# Antibody Fv mutants against an Escherichia coli helix-turn-helix protein

Target, a helix-turn-helix domain-containing protein from Escherichia coli: MDKNETLLLTTSRIREMLGGISRVTFLNWRKKWEAAGTPFPEPLHNLSVSSRHIYRYHDVVKFFESVGIISDSDNQ

Starting Fv, numbered sequentially along each chain: VH: QVQLVESGGGLIQPGGSLRLSCAVSGFTISRYYMTWVRQAPGKGLEWVSVIDFFDFTFYADSVVGRFTISRDNSKNTLYLQMNSLRAEDTAVYYCASGTGRIRPGNPLAYWGQGTLVTVSS VL: DIQMTQSPSTLSASVGDRVTITCRASQSISSYLAWYQQKPGKAPKLLIYDASSLESGVPSRFSGSGSGTEFTLTISSLQPDDFATYYCQQSLSAESPTFGQGTKVDIK

Predicted complex (target, then binder):
């Protein structure tokens, strides 16, 4: 896999990263994050059409680190 | 060291109730999927219930409406409330968890040693 | 739910044999498959995740392959410690993680 395939993420790929959650579960998680004052990152507006949102891989991973889904204690 | 220790199993009559506990050390359960898996004597593994990062819950068809998964994050403890028990619920019950990071597939790297529930008159 | 079917149910083998166990999914699960080893009276132990990735501390004689609906676990040279029951599990959905029925590997 080359790096360009991981620079942009669909909602489908994000759900896979989260352990294969359903669309409904992902929407519910996003509501929980928003209510906690930590909303899920904005999609790339120029690449997103209708309900098909495209996200930057870096933004999504940084968000997961900030909300504790990906832990820094995994280092070394 | 990661350690999962189940308790609360025992002998119960059909229609009875039990609450299983899984005490966890070595990681904070609030950040993980937590899973109950059971194994009837001489049989294979059967998933029972899952609780996600935000306490949304999922159940196998065989237990939905009778079992309730929950956790107390302040005690780092997972629970399974089992009501309306039947003979076919007789099994060793394991709690299980993924590694410290959510990832595709979410494999179950950590297991307790199990607690036996026997439903018999 | 995604049904997982293992074959064979039981096999007999000698130390040093190459052992292959197959797992089939009722629908595509991409590469989201795990393999577990279980000995009598013990909890299952994770061997392989993502179809082919070896869990830390697992001997290199264990390997996994496959994608889509058909997967294999291979033990290249069976050791005395490997007589156990092996389970596959689809991990496409963390919300309903179904297991295969198991394959018992017995000493010949």
């Amino acid at each position: 896999m080359d790096k360009n395939e991981t620079l942009l993420l669909t909602t489908s790929r994000i759900r896979e990263m989260l352990g294969g959650i359903s669309r409904v579960t992902f929407l519910n998680w996003r509501k929980k994050w928003e209510a906690a004052g930590t909303p899920f990152p904005e999609p790339l507006h120029n690449l997103s059409v209708s309900s098909r949102h495209i996200y930057r891989y870096h933004d999504v991973v940084k968000f997961f680190e900030s909300v504790g889904i990906i832990s820094d204690s995994d280092n070394q | 060291q990661v350690q999962l220790v189940e308790s609360g199993g025992g002998l119960i009559q059909p229609g009875g109730s039990l609450r299983l506990s899984c005490a966890v050390s070595g990681f904070t359960i609030s950040r993980y999927y937590m899973t109950w898996v059971r194994q009837a004597p001489g049989k294979g593994l059967e998933w029972v219930s899952v609780i996600d990062f935000f306490d949304f819950t999922f159940y196998a068809d065989s237990v939905v409406g009778r079992f309730t998964i929950s956790r107390d994050n302040s005690k780092n403890t997972l629970y399974l409330q089992m009501n309306s028990l039947r003979a076919e619920d007789t099994a060793v019950y394991y709690c299980a968890s993924g590694t410290g990071r959510i990832r595709p597939g979410n494999p179950l790297a950590y297991w307790g040693q199990g607690t036996l529930v026997t439903v018999s008159s | 739910d995604i049904q997982m079917t293992q074959s064979p149910s039981t096999l007999s083998a000698s130390v040093g044999d190459r052992v292959t166990i197959t797992c089939r999914a009722s629908q595509s699960i991409s590469s989201y498959l795990a393999w577990y080893q279980q000995k009598p009276g013990k909890a299952p132990k994770l061997l392989i995740y993502d179809a082919s990735s070896l869990e830390s501390g697992v001997p290199s004689r264990f390997s996994g392959s496959g994608s889509g609906t058909e997967f294999t676990l291979t033990i290249s040279s069976l050791q005395p410690d490997d007589f156990a029951t092996y389970y596959c599990q689809q991990s496409l959905s963390a919300e309903s993680p179904t297991f295969g029925q198991g394959t018992k590997v017995d000493i010949k």

All structures and binding effects described here were computed rather than measured.

## Light CDR3 and heavy CDR1

Light E95D was predicted to bind far worse than the starting design. The glutamate had rested against target I21 and hydrogen-bonded to target T25 and the backbone of S22. The mutant could not be placed reliably on the target. Aspartate keeps the charge but is one carbon shorter, so reach may have been the problem.

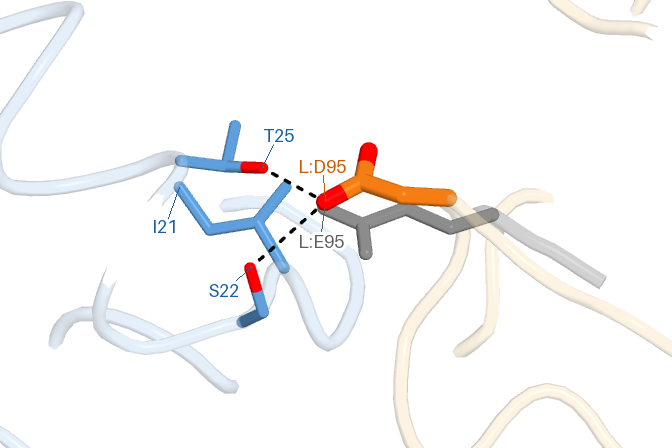
Light E95D beside target I21, S22 and T25, with the old side chain gray, the new one orange and target residues blue. Each close-up shows one of several predicted models, with close polar atoms joined by dashes; the description keeps to bonds found in a majority of the models.

Heavy Y32R ranked higher and became the running best. The tyrosine had no consistent partner, while the arginine just reached target D74, and heavy R101 lost its packing against target I70. A positive charge near an aspartate plausibly helped, although so light a contact was thin evidence.

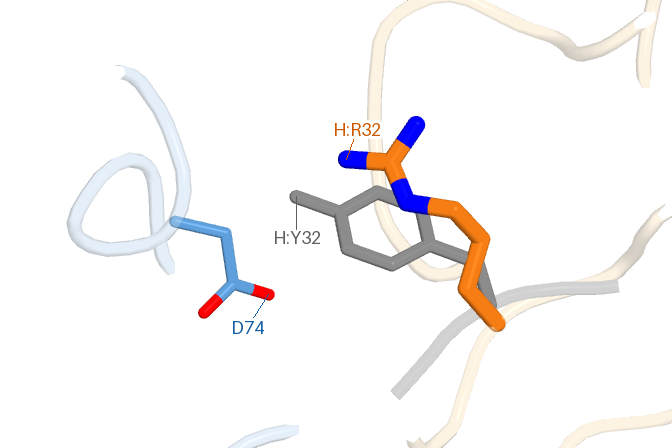
Heavy Y32R with target D74.

## The surface around target L18 and W29

Heavy I102L, in CDR3, was predicted to weaken binding and was dropped. Isoleucine had lain against target L18, W29 and I69, whereas leucine kept L18 and I69 but missed W29. Moving the side-chain branch outward may have loosened the fit in this version of the loop.

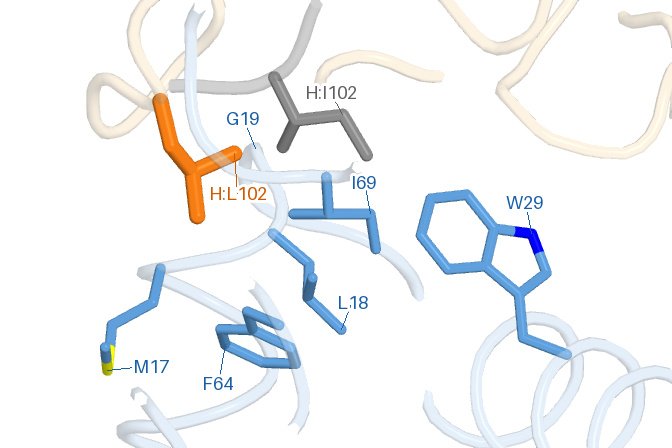
Heavy I102L among target M17, L18, G19, W29, F64 and I69.

The calculation favored heavy D52M, in CDR2, which joined Y32R in the running best. Aspartate had touched and hydrogen-bonded to target W29. Methionine gave up that bond but packed against both W29 and I21, suggesting that a flexible nonpolar chain suited this greasy spot better than a carboxylate. Elsewhere, heavy Y33 gained packing on target L18, the heavy G100 backbone and heavy Y110 bonded to target D74, and heavy I102 lost touch with W29.

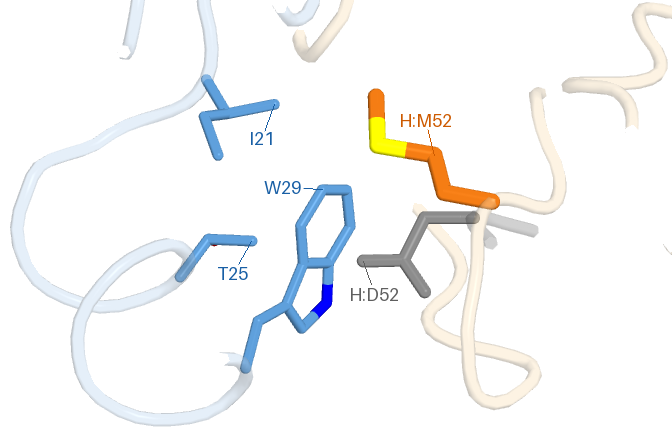
Heavy D52M with target I21, T25 and W29.

## The CDR3 loops of both chains

Heavy I102V + light L92G ranked far lower than the running best. Valine still met target L18. Light L92 had only skimmed target G19 and G20, and glycine retained a faint touch on G20, while heavy Y110 lost its hold on target D74. Both swaps removed nonpolar bulk, and glycine may have loosened the light loop, but neither could be blamed individually.

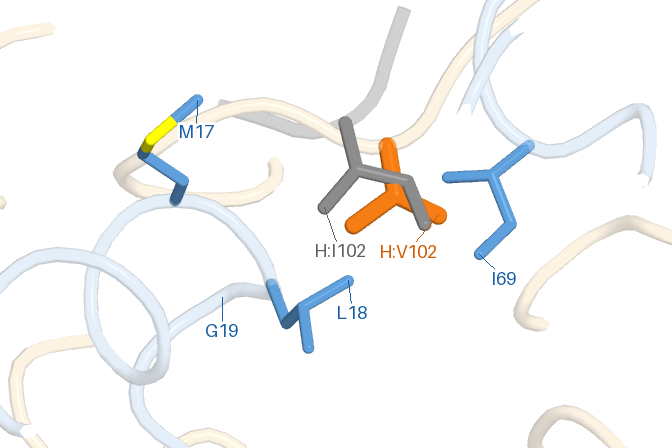
Heavy I102V with target M17, L18, G19 and I69.

Heavy I102L + heavy L108F left predicted binding about the same and was not kept. Position 102 widened its contacts from target L18 to include M17, F64 and I70, and heavy P104 also met M17. Neither residue at 108 engaged the target consistently. Heavy G100 and Y110 lost their bonds to target D74, which may have offset the added packing.

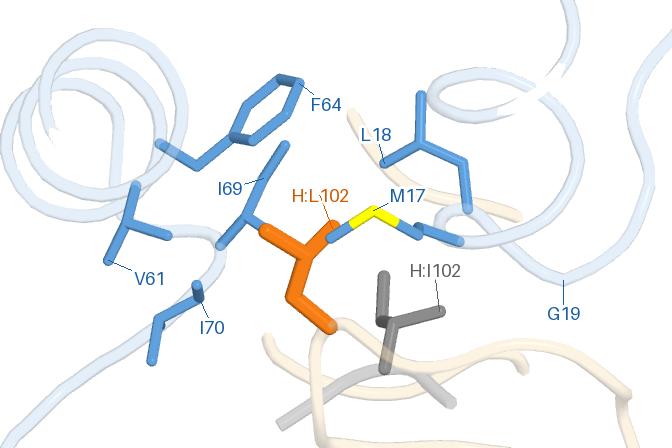
Heavy I102L among target M17, L18, G19, V61, F64, I69 and I70.

Light A94L was strongly disfavored by the calculation. Alanine had sat against target G19, making backbone-to-backbone hydrogen bonds with G19 and G20. Leucine kept the G19 contacts but lost the G20 bond, and the Fv shifted: heavy Y33 left target W29, and heavy F54 picked up target V67 and I69. The close approach to this glycine loop probably left little room for a larger side chain.

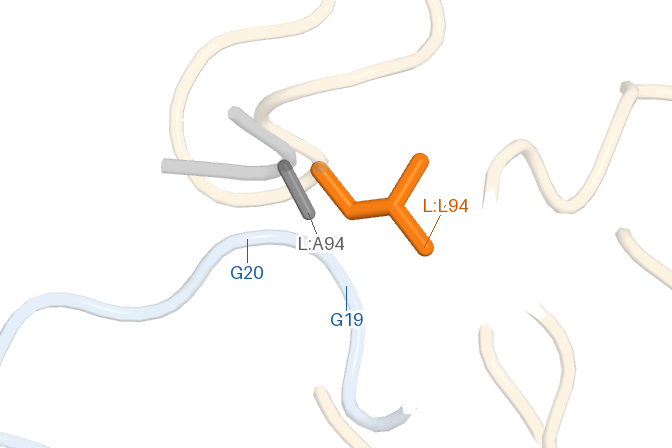
Light A94L against target G19 and G20.

Heavy G100H + heavy I102L was predicted to bind better, and both swaps entered the running best. The G100 backbone had bonded to target S71 and D74, whereas histidine only grazed I70. L102 kept the packing on target L18 and added backbone-to-backbone hydrogen bonds with I70 and D72. Heavy R32 lost a salt bridge to target D74, and heavy Y110 let go of it too. Since I102L had not helped in earlier mutants, the gain may have come from the pair resetting the loop against the target's C-terminal stretch.

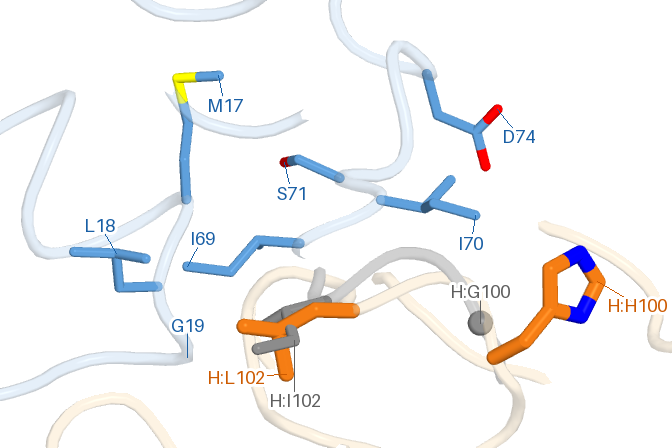
Heavy G100H + heavy I102L with target M17, L18, G19, I69, I70, S71 and D74.

## The aromatic residues and their neighbors

Heavy F56W, in CDR2, was predicted to weaken binding sharply. Phenylalanine had nestled against target N28, W29 and K32 on a helix, and with tryptophan no trustworthy binding arrangement emerged. The larger ring may not have fitted that space.

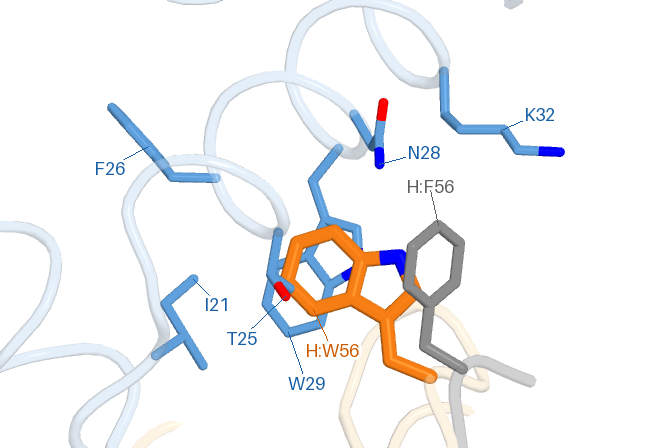
Heavy F56W, overlaid on the earlier design's pose, with target I21, T25, F26, N28, W29 and K32.

Heavy F56R also ranked far lower. Arginine abandoned target N28, W29 and K32 for T25. Heavy M52 lost target I21 and light E95 lost its packing on target S22, and gains elsewhere, including the salt bridge from heavy R32 to target D74, did not compensate. Taken together, the swaps at 56 suggested a site suited to a compact, uncharged ring.

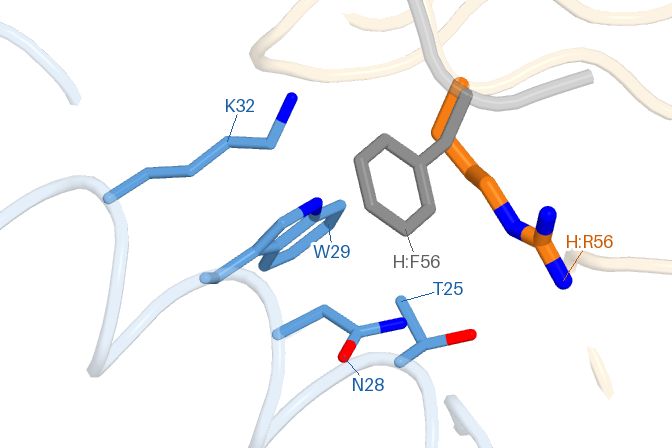
Heavy F56R with target T25, N28, W29 and K32.

With heavy Y33R, in CDR1, the Fv was predicted to bind much worse. Tyrosine had hydrogen-bonded to the target L18 backbone while packing against L18 and W29. Arginine merely brushed L18 and G19, and the Fv moved, pulling heavy M52, F54 and F56 off target I21, W29 and N28, respectively. The tyrosine probably anchored this region by combining a flat nonpolar face with a well-placed hydroxyl.

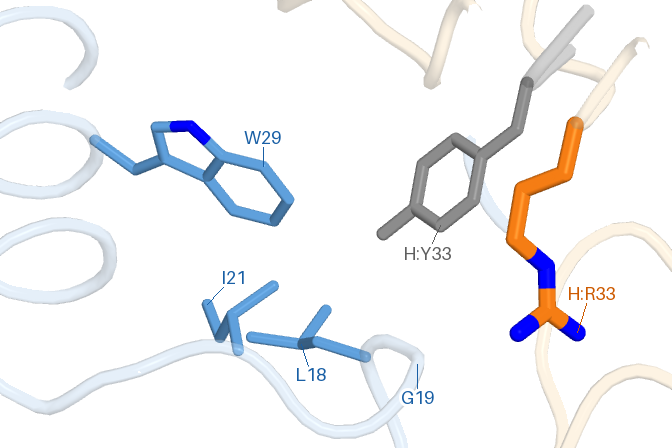
Heavy Y33R with target L18, G19, I21 and W29.

The calculation heavily disfavored heavy F53L + heavy P104L. Leucine at 53 still met target W29 and I69, but leucine at 104 lost the proline's contact with target E16. Heavy L102 also came off target L18, while heavy R31 gained target G68. Removing proline may have relaxed CDR3, although the smaller surface at 53 could also have contributed.

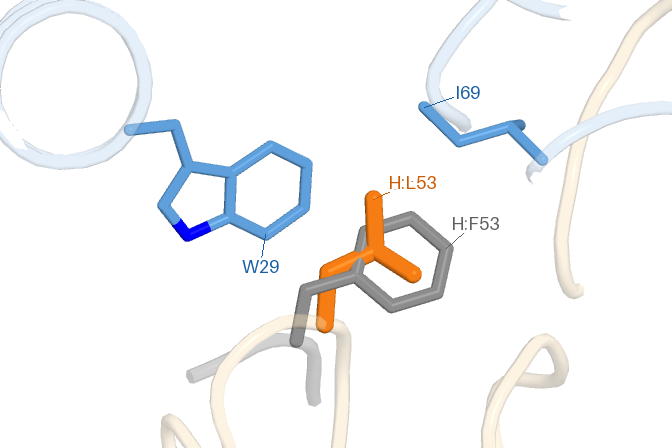
Heavy F53L with target W29 and I69.

Heavy F54L + light Y32F was predicted to bind worse. Leucine preserved the packing against target W29, K32 and W33 and added a hydrogen bond from its backbone to K32. Light Y32, in CDR1, had bonded to target R13 and E16 and packed on E16, whereas phenylalanine hardly reached E16. The missing hydroxyl was the more visible loss, but the two swaps were not tested separately.

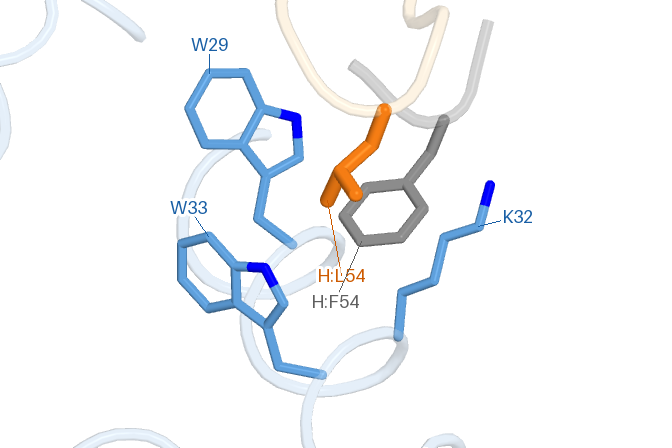
Heavy F54L with target W29, K32 and W33.

## Heavy CDR3 and light CDR2

Heavy H100G + light S53N ranked lower. Restoring glycine traded the histidine's light touch on target I70 for the earlier backbone bonds to S71 and D74, and heavy R32 and Y110 returned to D74. Light position 53 had no consistent contact with either side chain. The recovered contacts did not explain the decline, which was compatible with an indirect benefit from histidine, though S53N could not be ruled out.

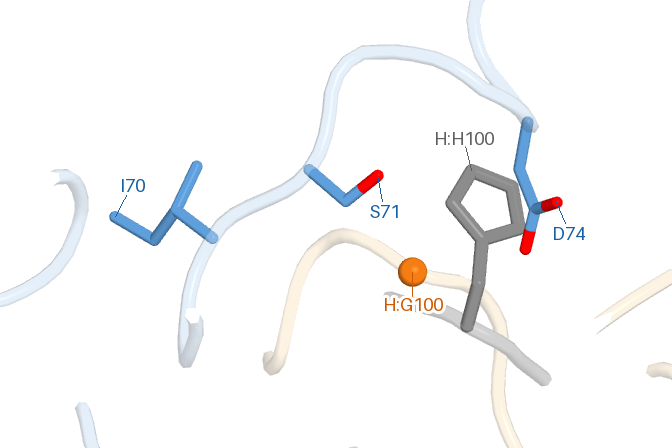
Heavy H100G with target I70, S71 and D74.

Heavy N106G made little difference to predicted binding and was not adopted. Asparagine had only grazed target G19, and glycine had no regular partner. The Fv nevertheless shifted: heavy Y33 lost target L18 and W29, while heavy F53, F54 and F56 gained target L18, A36 and W33, respectively. The new packing may have balanced the loss.

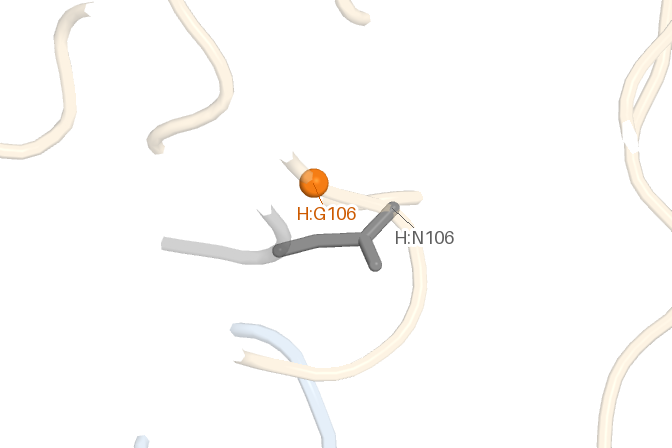
Heavy N106G, with no target residue near enough to be drawn.

## What the predictions favor for this target

The overall best design carried heavy Y32R + D52M + G100H + I102L with the original light chain. It ranked far higher than the start, and its interface was modelled with confidence.

Its sequence: VH: QVQLVESGGGLIQPGGSLRLSCAVSGFTISRRYMTWVRQAPGKGLEWVSVIMFFDFTFYADSVVGRFTISRDNSKNTLYLQMNSLRAEDTAVYYCASGTHRLRPGNPLAYWGQGTLVTVSS VL: DIQMTQSPSTLSASVGDRVTITCRASQSISSYLAWYQQKPGKAPKLLIYDASSLESGVPSRFSGSGSGTEFTLTISSLQPDDFATYYCQQSLSAESPTFGQGTKVDIK

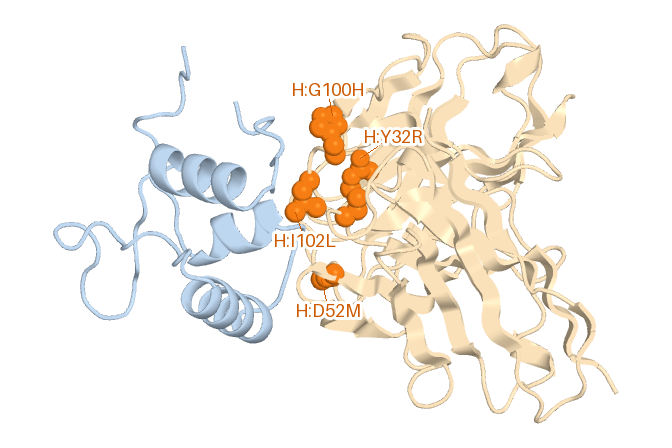
The final complex, with the target pale blue, the Fv pale orange and side chains that differ from the start as orange spheres.

The predictions favored a nonpolar cluster around target W29, made of heavy Y33, M52, F53, F54 and F56. Methionine was preferred to aspartate at 52, phenylalanine to tryptophan or arginine at 56, and tyrosine to arginine at 33. Support for phenylalanine at 53 and 54 came only from paired swaps.

At the target's G19–S22 loop, the calculation preferred a small residue at light 94 and the full reach of glutamate at light 95, which also bonded to target T25. Light Y32 supplied a hydroxyl to target R13 and E16, with heavy P104 against E16, although neither was varied alone.

Toward the target's C terminus, the favored arrangement combined heavy H100 with L102, which packed on target L18 and paired its backbone with I70 and D72. Heavy R103 formed a salt bridge to D72, and arginine was preferred to tyrosine at heavy 32. Extra contacts with target D74 were no reliable guide to rank. The clearest things to avoid, by these predictions, were added bulk at light 94 or heavy 56, a shorter acid at light 95, and arginine in place of the rings at heavy 33 and 56.